# Mutations in a minibinder designed against YtxJ

The binder covered a surface of the bacterial bacillithiol system protein YtxJ made largely of loops, bordered by helices and a short stretch of strand. This surface mixed arginines and histidines with nonpolar side chains.

Target sequence: MVDITSVEQAEALISGAKERPLIVFKHSTRCPVSGRAAGEVEAFSRTPEAAGVTLARVLVVEDRPVSLWLAERLQTPHASPQALLVADGKVVWTASHFGVTADAMASALRGLAGKG

Starting binder sequence: NSEKEMKRAIRRWARRRYEEEFEEEEDEIGRRLFEEILEEYMRQDLAEKYRRFARKYRGMGASERELFMGWQQSVYDKIMEEVDRRKEELLAQ

This is the structural model for those sequences.
């Protein structure tokens, strides 16, 4: 899993999502709900669907400018925890709070593969 | 009664999150906006907003306590989004 700590790194990952899907996980180390979501992301990383995705994390407190930039760049209101699936440089799926589950991420990727 | 308890809980959560994320002297404008928007939010029907949030997520494995904590975080995120928006407007003047 890639830790995003700069805007330049985030832009490079989004540009790369034209070839390989990207999941961005917005995580707070200060929030128990986000801790639960982090466990779901780890579980997702062990699924077959994870082999075809770049999985990245931004720490919303420590790297707040990057986190806010991502919300603007991807036109997706900030939430924590939040997972965003980026394909072809565009957000095609999001989940927030208790919606961030391994099953939801895997299902979103399967839906993407079916299109194409 | 229940509404007063919700307001106290949200204020405590939001202020704690804000203090953990920002130093006191770091952004005076942002701190002022945060307090203003927090109080604007307190004037809404909080019980209804919580019920809508809980209805969306109940049954996904979260305890009732976790649902309430998740809602408190959701409120803080919304407040901070509005803080950032208004700060940008003020700096553009």
């Amino acid at each position: 899993m890639v830790d995003i700590t700069s805007v330049e790194q985030a832009e490079a990952l989004i540009s790369g999502a034209k070839e390989r899907p990207l999941i961005v996980f917005k995580h707070s180390t200060r929030c128990p709900v986000s801790g639960r979501a982090a466990g779901e992301v780890e579980a997702f990383s062990r699924t077959p669907e994870a082999a075809g995705v770049t999985l990245a994390r931004v720490l919303v407190v420590e790297d707040r400018p990057v986190s806010l930039w991502l919300a603007e760049r991807l036109q997706t209101p900030h939430a924590s925890p939040q997972a965003l699936l980026v394909a072809d440089g565009k957000v095609v799926w999001t989940a927030s709070h208790f919606g961030v589950t391994a099953d939801a991420m895997a299902s979103a990727l399967r839906g993407l593969a079916g299109k194409g | 009664n229940s509404e007063k308890e919700m307001k106290r809980a949200i204020r405590r959560w939001a202020r704690r999150r804000y203090e953990e994320e920002f130093e006191e002297e770091e952004d005076e404008i942002g701190r002022r906006l945060f307090e203003e928007i927090l109080e604007e939010y307190m004037r809404q029907d909080l019980a209804e907003k919580y019920r809508r949030f809980a209805r969306k997520y109940r049954g996904m494995g979260a305890s009732e306590r976790e649902l309430f904590m998740g809602w408190q975080q959701s409120v803080y995120d919304k407040i901070m989004e509005e803080v950032d928006r208004r700060k940008e407007e003020l700096l553009a003047q």

All structures and binding outcomes described here were computed, and none was measured. Each variant of the 93-residue binder was compared with its parent, the best design up to that point.

## Y57→W/E66→Q

Y57→W/E66→Q was predicted to make the binder bind much worse. In the parent, binder Y57 in helix 3 hydrogen-bonded to the backbone of target S96 and lay against target H97 and F98, while binder E66 in helix 4 also met F98. The variant could not be placed reliably. Tryptophan is larger and lacks the tyrosine hydroxyl, so it may have fitted poorly, but its effect was not separated from that of Q66.

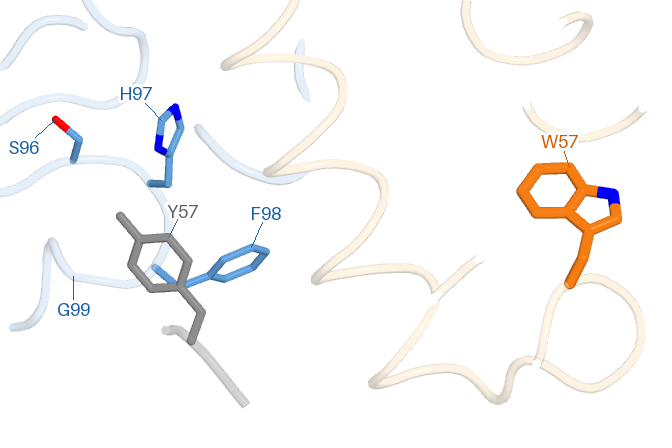
Y57→W overlaid on the parent's pose near target S96, H97, F98 and G99, with the old side chain gray, the new one orange and target residues blue. In every panel, a dashed line is a polar contact in that particular model; only those that persist from model to model count as bonds in the text.

## R17→Q/E66→R

The R17→Q/E66→R variant showed greatly reduced predicted binding. Binder R17 in helix 1 had only grazed target R30, and binder E66 had rested on target F98. No dependable pose emerged. An arginine at position 66 may have been repelled by the nearby target R36.

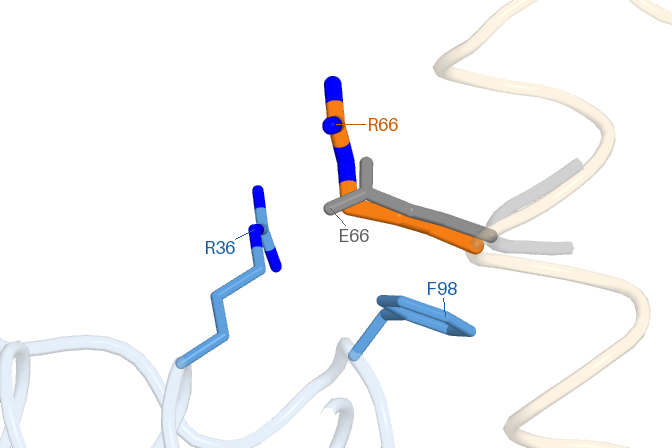
E66→R superimposed on the parent's pose, with target R36 and F98.

## E20→I/L67→E

The modelled interface after E20→I/L67→E was plausibly far less stable. Binder E20 in helix 1 had hydrogen-bonded to target R30 through its backbone, and binder L67 in helix 4 had lain against target F98. The variant's placement was uncertain. Isoleucine keeps the backbone groups, whereas glutamate puts a charge where leucine met an aromatic ring, making L67→E the likelier cause.

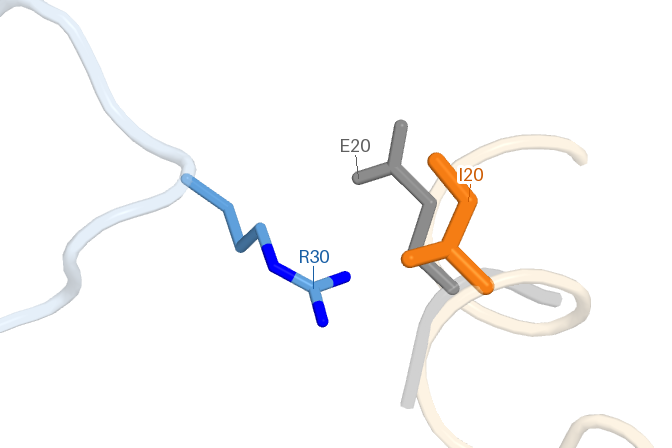
E20→I laid over the parent's pose beside target R30.

## R16→E/A62→L

In the predictions, R16→E/A62→L looked like a better binder than the parent, and it was carried forward. Binder position 16 in helix 1 made no lasting contact with either side chain. In the loop before helix 4, binder A62 had touched target F98, and the longer leucine reached target R36 as well, plausibly covering more nonpolar surface.

Elsewhere, binder M60 gained contact with target F98, and binder D77 formed a hydrogen bond to target H97. Binder F53 and Y57 lost contact with H97, and binder E20 lost its backbone bond to target R30.

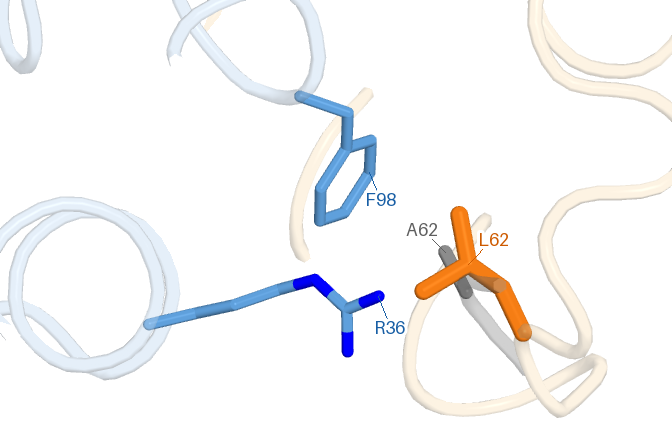
A62→L with target R36 and F98.

## E20→K/D77→E

E20→K/D77→E made predicted binding much worse. Binder E20 had rested against target R30, which the like-charged lysine only brushed. In helix 4, binder E77 kept the aspartate's hydrogen bonds to target H97 and the S80 backbone, but leaned on S80 instead of A79. Binder L62 also lost contact with target R36. Charge repulsion, the longer acid or both could have been responsible.

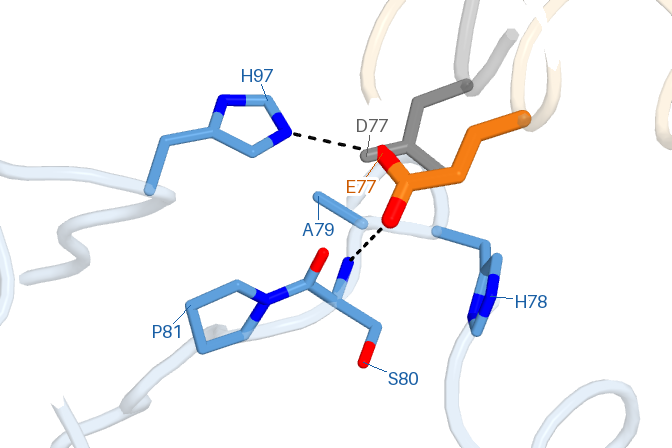
D77→E among target H78, A79, S80, P81 and H97.

## E66→M/E81→Q

The E66→M/E81→Q variant showed improved computed binding and became the parent. Binder E66 had made only marginal contact with target R36 and F98, whereas methionine settled against target V33 and F98, a nonpolar pair suited to its flexible, uncharged side chain. Farther along helix 4, binder Q81 kept the glutamate's contact with target P77 and added a hydrogen bond to the target H78 backbone, consistent with an amide's ability to donate one. Either mutation could have supplied the gain.

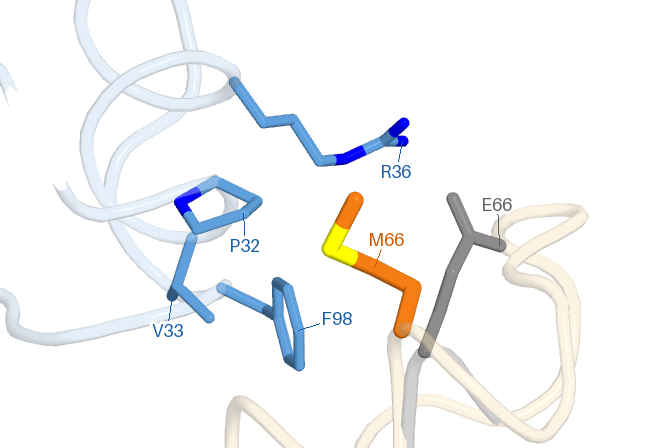
E66→M with target P32, V33, R36 and F98.

## M66→E/Q73→H

After M66→E/Q73→H, the predicted interface was plausibly much less stable. Restoring glutamate at binder position 66 traded methionine's packing with target V33 and F98 for glancing contacts with R36 and F98. In helix 4, binder Q73 had skimmed target S80 and H97, while histidine lay against target C31. The loss fitted a preference for methionine at 66, although histidine may have contributed.

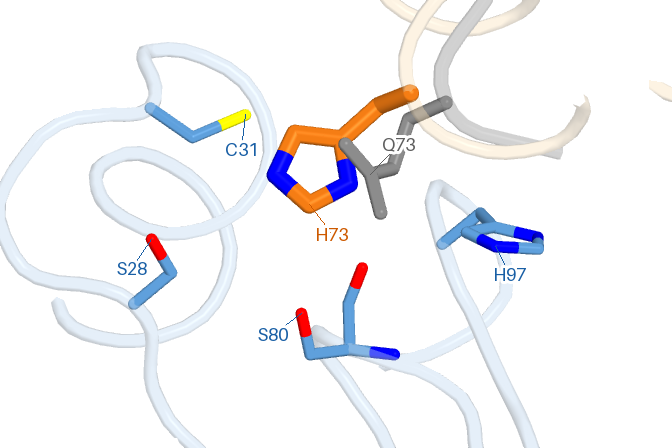
Q73→H near target S28, C31, S80 and H97.

## F22→V/L62→K

F22→V/L62→K looked like a worse binder than the parent in the model. Binder F22 in helix 1 had lain against target R64, which the smaller valine scarcely reached. Binder K62 retained leucine's contact with target F98 but placed a positive charge near target R36, and binder M60 lost F98. New contacts from binder E20, M66 and Q73 to target R30, R36 and S80, respectively, apparently did not compensate.

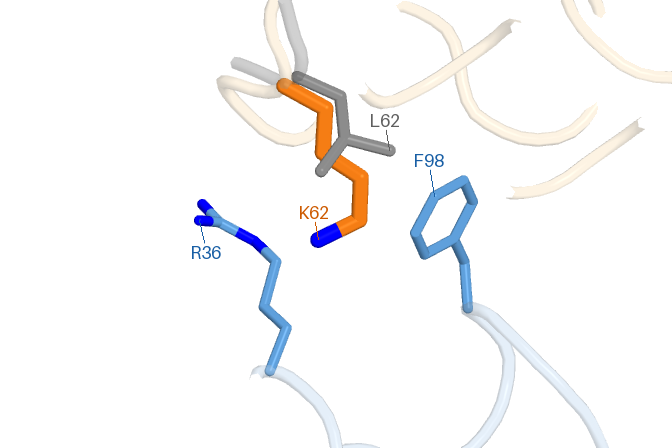
L62→K beside target R36 and F98.

## S2→L/E20→I

S2→L/E20→I was predicted to make the binder bind better, and both mutations were kept. Binder position 2, at the start of helix 1, had no persistent target contact before or after. Binder E20 had been only loosely near target R30 and V61, whereas isoleucine nestled against both, and binder Q73 gained a hydrogen bond to the target S80 backbone. A branched hydrocarbon plausibly suited the valine and the arginine's aliphatic stem. This result also suggested that L67→E had driven the earlier loss with E20→I/L67→E.

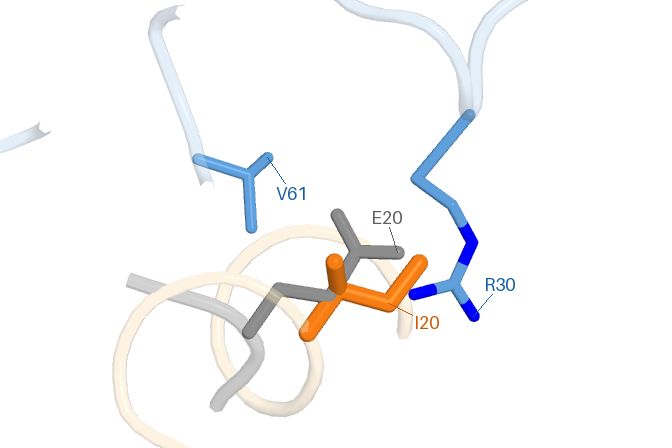
E20→I with target R30 and V61.

## R17→E/D77→A

The R17→E/D77→A variant showed sharply reduced predicted binding and had no trustworthy pose. Binder R17 had been peripheral to target R30, but binder D77 had contacted target A79 and hydrogen-bonded to H97 and the S80 backbone. Alanine's side chain cannot form such bonds, which probably mattered more.

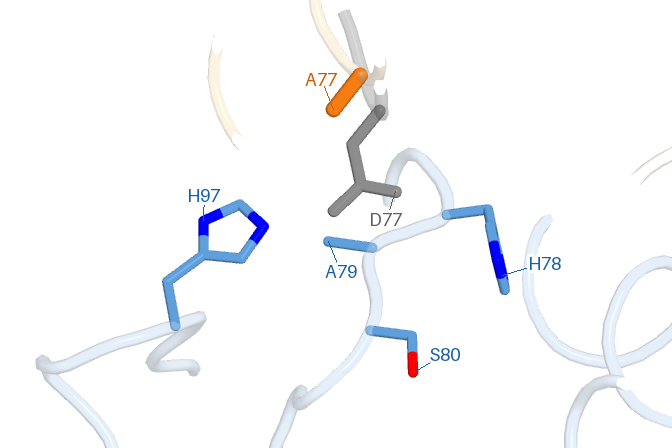
D77→A with target H78, A79, S80 and H97.

## R15→K/R17→E

The modelled interface after R15→K/R17→E was plausibly less stable. Binder position 15 in helix 1 remained without a stable contact, and E17 grazed target R30 as arginine had. Elsewhere, binder I20 lost target V61, and binder Q73 exchanged its contact with target C31 and its bond to S80 for contact with H97. The mutated residues' own contacts did not explain these shifts.

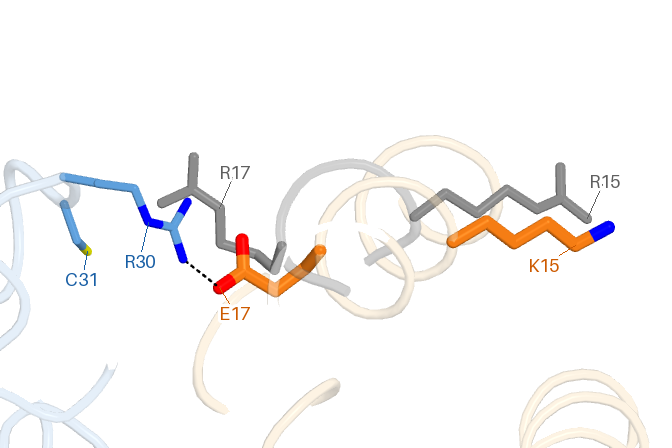
R17→E and R15→K, with target R30 and C31.

## E21→K/L67→I

E21→K/L67→I looked, by prediction, like a far worse binder than the parent. Binder E21 in helix 1 had lightly touched target V61 and R64, and lysine lay against R64, bringing positive charges together. Binder I67 largely gave up leucine's contact with target F98, perhaps because it branches closer to the backbone. Binder F22 also lost target R64, and binder M60 lost F98, so both regions appeared disturbed.

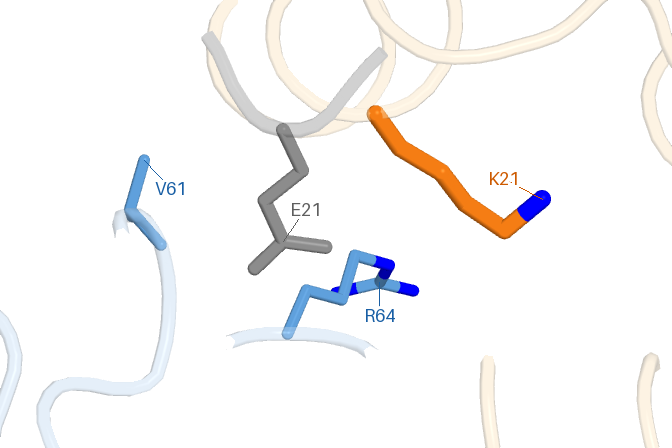
E21→K near target V61 and R64.

## Y76→L/D77→A

Y76→L/D77→A made computed binding much worse, leaving the binder's position unresolved. Binder Y76 in helix 4 had no consistent target contact, whereas D77→A again removed the carboxylate that bonded to target S80 and H97. A similar result from both D77→A variants implicated that mutation, though it was never tested alone.

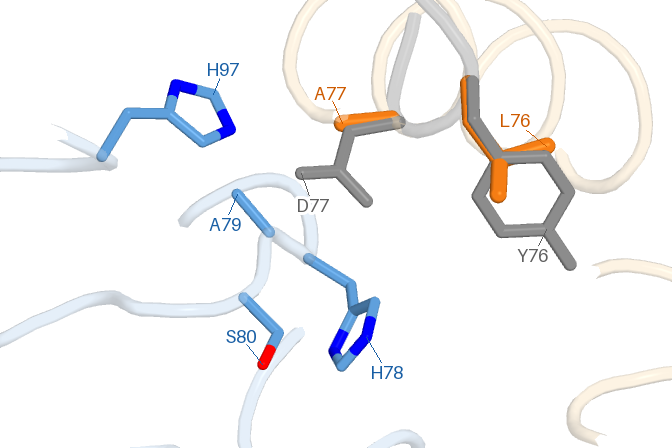
D77→A and Y76→L overlaid on the parent's pose, with target H78, A79, S80 and H97.

## E25→T/Y57→G

The E25→T/Y57→G variant showed greatly reduced modelled binding, with no reliable pose. Binder E25, in the loop after helix 1, had formed a salt bridge with target R64, and binder Y57 had rested on target F98. Threonine removed the charge, while glycine removed the ring and may have loosened helix 3.

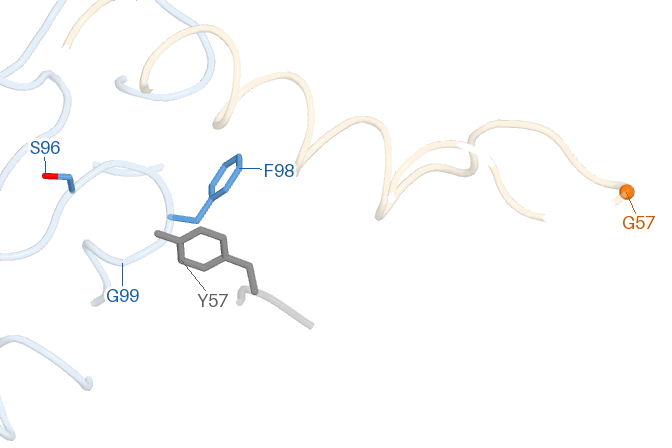
Y57→G superimposed on the parent's pose near target S96, F98 and G99.

## R11→L/E19→G

After R11→L/E19→G, the predicted interface was plausibly far less stable. Neither of these binder positions in helix 1 held a target contact before or after, so contacts offered no explanation. Glycine may have weakened the helix just ahead of binder I20 and F22.

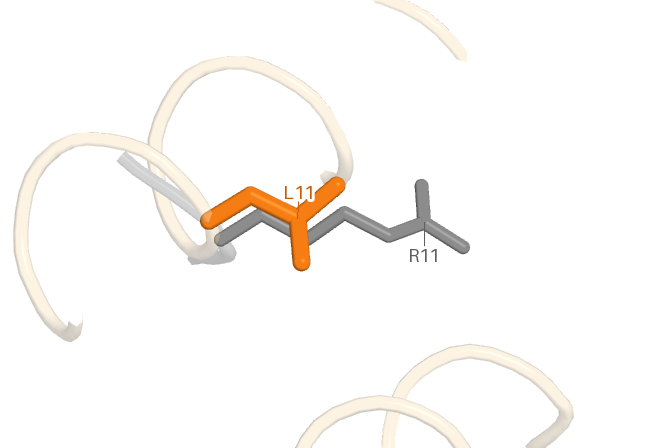
R11→L, with no target residue close enough to be drawn.

## R17→E/D77→E

R17→E/D77→E looked like a much worse binder than the parent in the predictions. Binder E77 preserved the aspartate's contacts with target A79, S80 and H97, while the faint contact of binder position 17 moved from target R30 to V61 and R64. Binder M66 gained target P32, but binder I20 lost target R30 and V61, and binder F22 lost R64. The longer acid may have displaced the binder while keeping its own bonds, though R17→E had also accompanied losses without it.

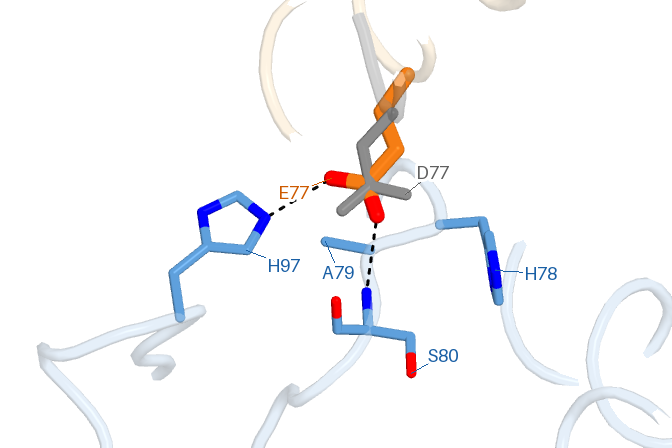
D77→E with target H78, A79, S80 and H97.

## Final design and preferences of the target

The best design carried S2→L/R16→E/E20→I/A62→L/E66→M/E81→Q. It was predicted to bind far better than the starting design, with a confidently modelled interface.

Final binder sequence: NLEKEMKRAIRRWARERYEIEFEEEEDEIGRRLFEEILEEYMRQDLAEKYRRFARKYRGMGLSERMLFMGWQQSVYDKIMQEVDRRKEELLAQ

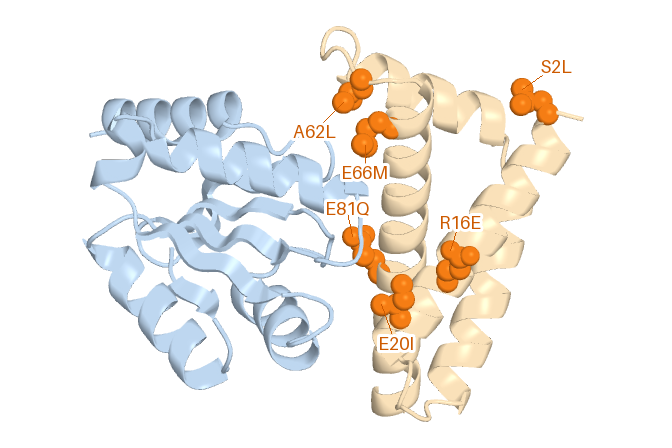
The whole final complex, with the target pale blue, the binder pale orange and side chains that differ from the start as orange spheres.

The predictions favored a nonpolar cluster around target F98, supplied by binder F53, Y57, M60, L62, M66 and L67, with L62 extending to target R36 and M66 to V33. On helix 1 and the following loop, they favored binder I20 against target R30 and V61, with the aromatic F22 and acidic E25 at target R64. Along helix 4, they favored a short acid at binder position 77, bonding to target S80 and H97, flanked by the amides Q73 and Q81 at the target S80 and H78 backbones.

The predictions disfavored variants with added positive charge near target R30, R36 or R64, replacement of binder Y57 or L67, a shorter or longer side chain at binder position 77, or glycine within the binder's helices. Because every mutation was tested in a pair, these preferences for individual positions remained inferences.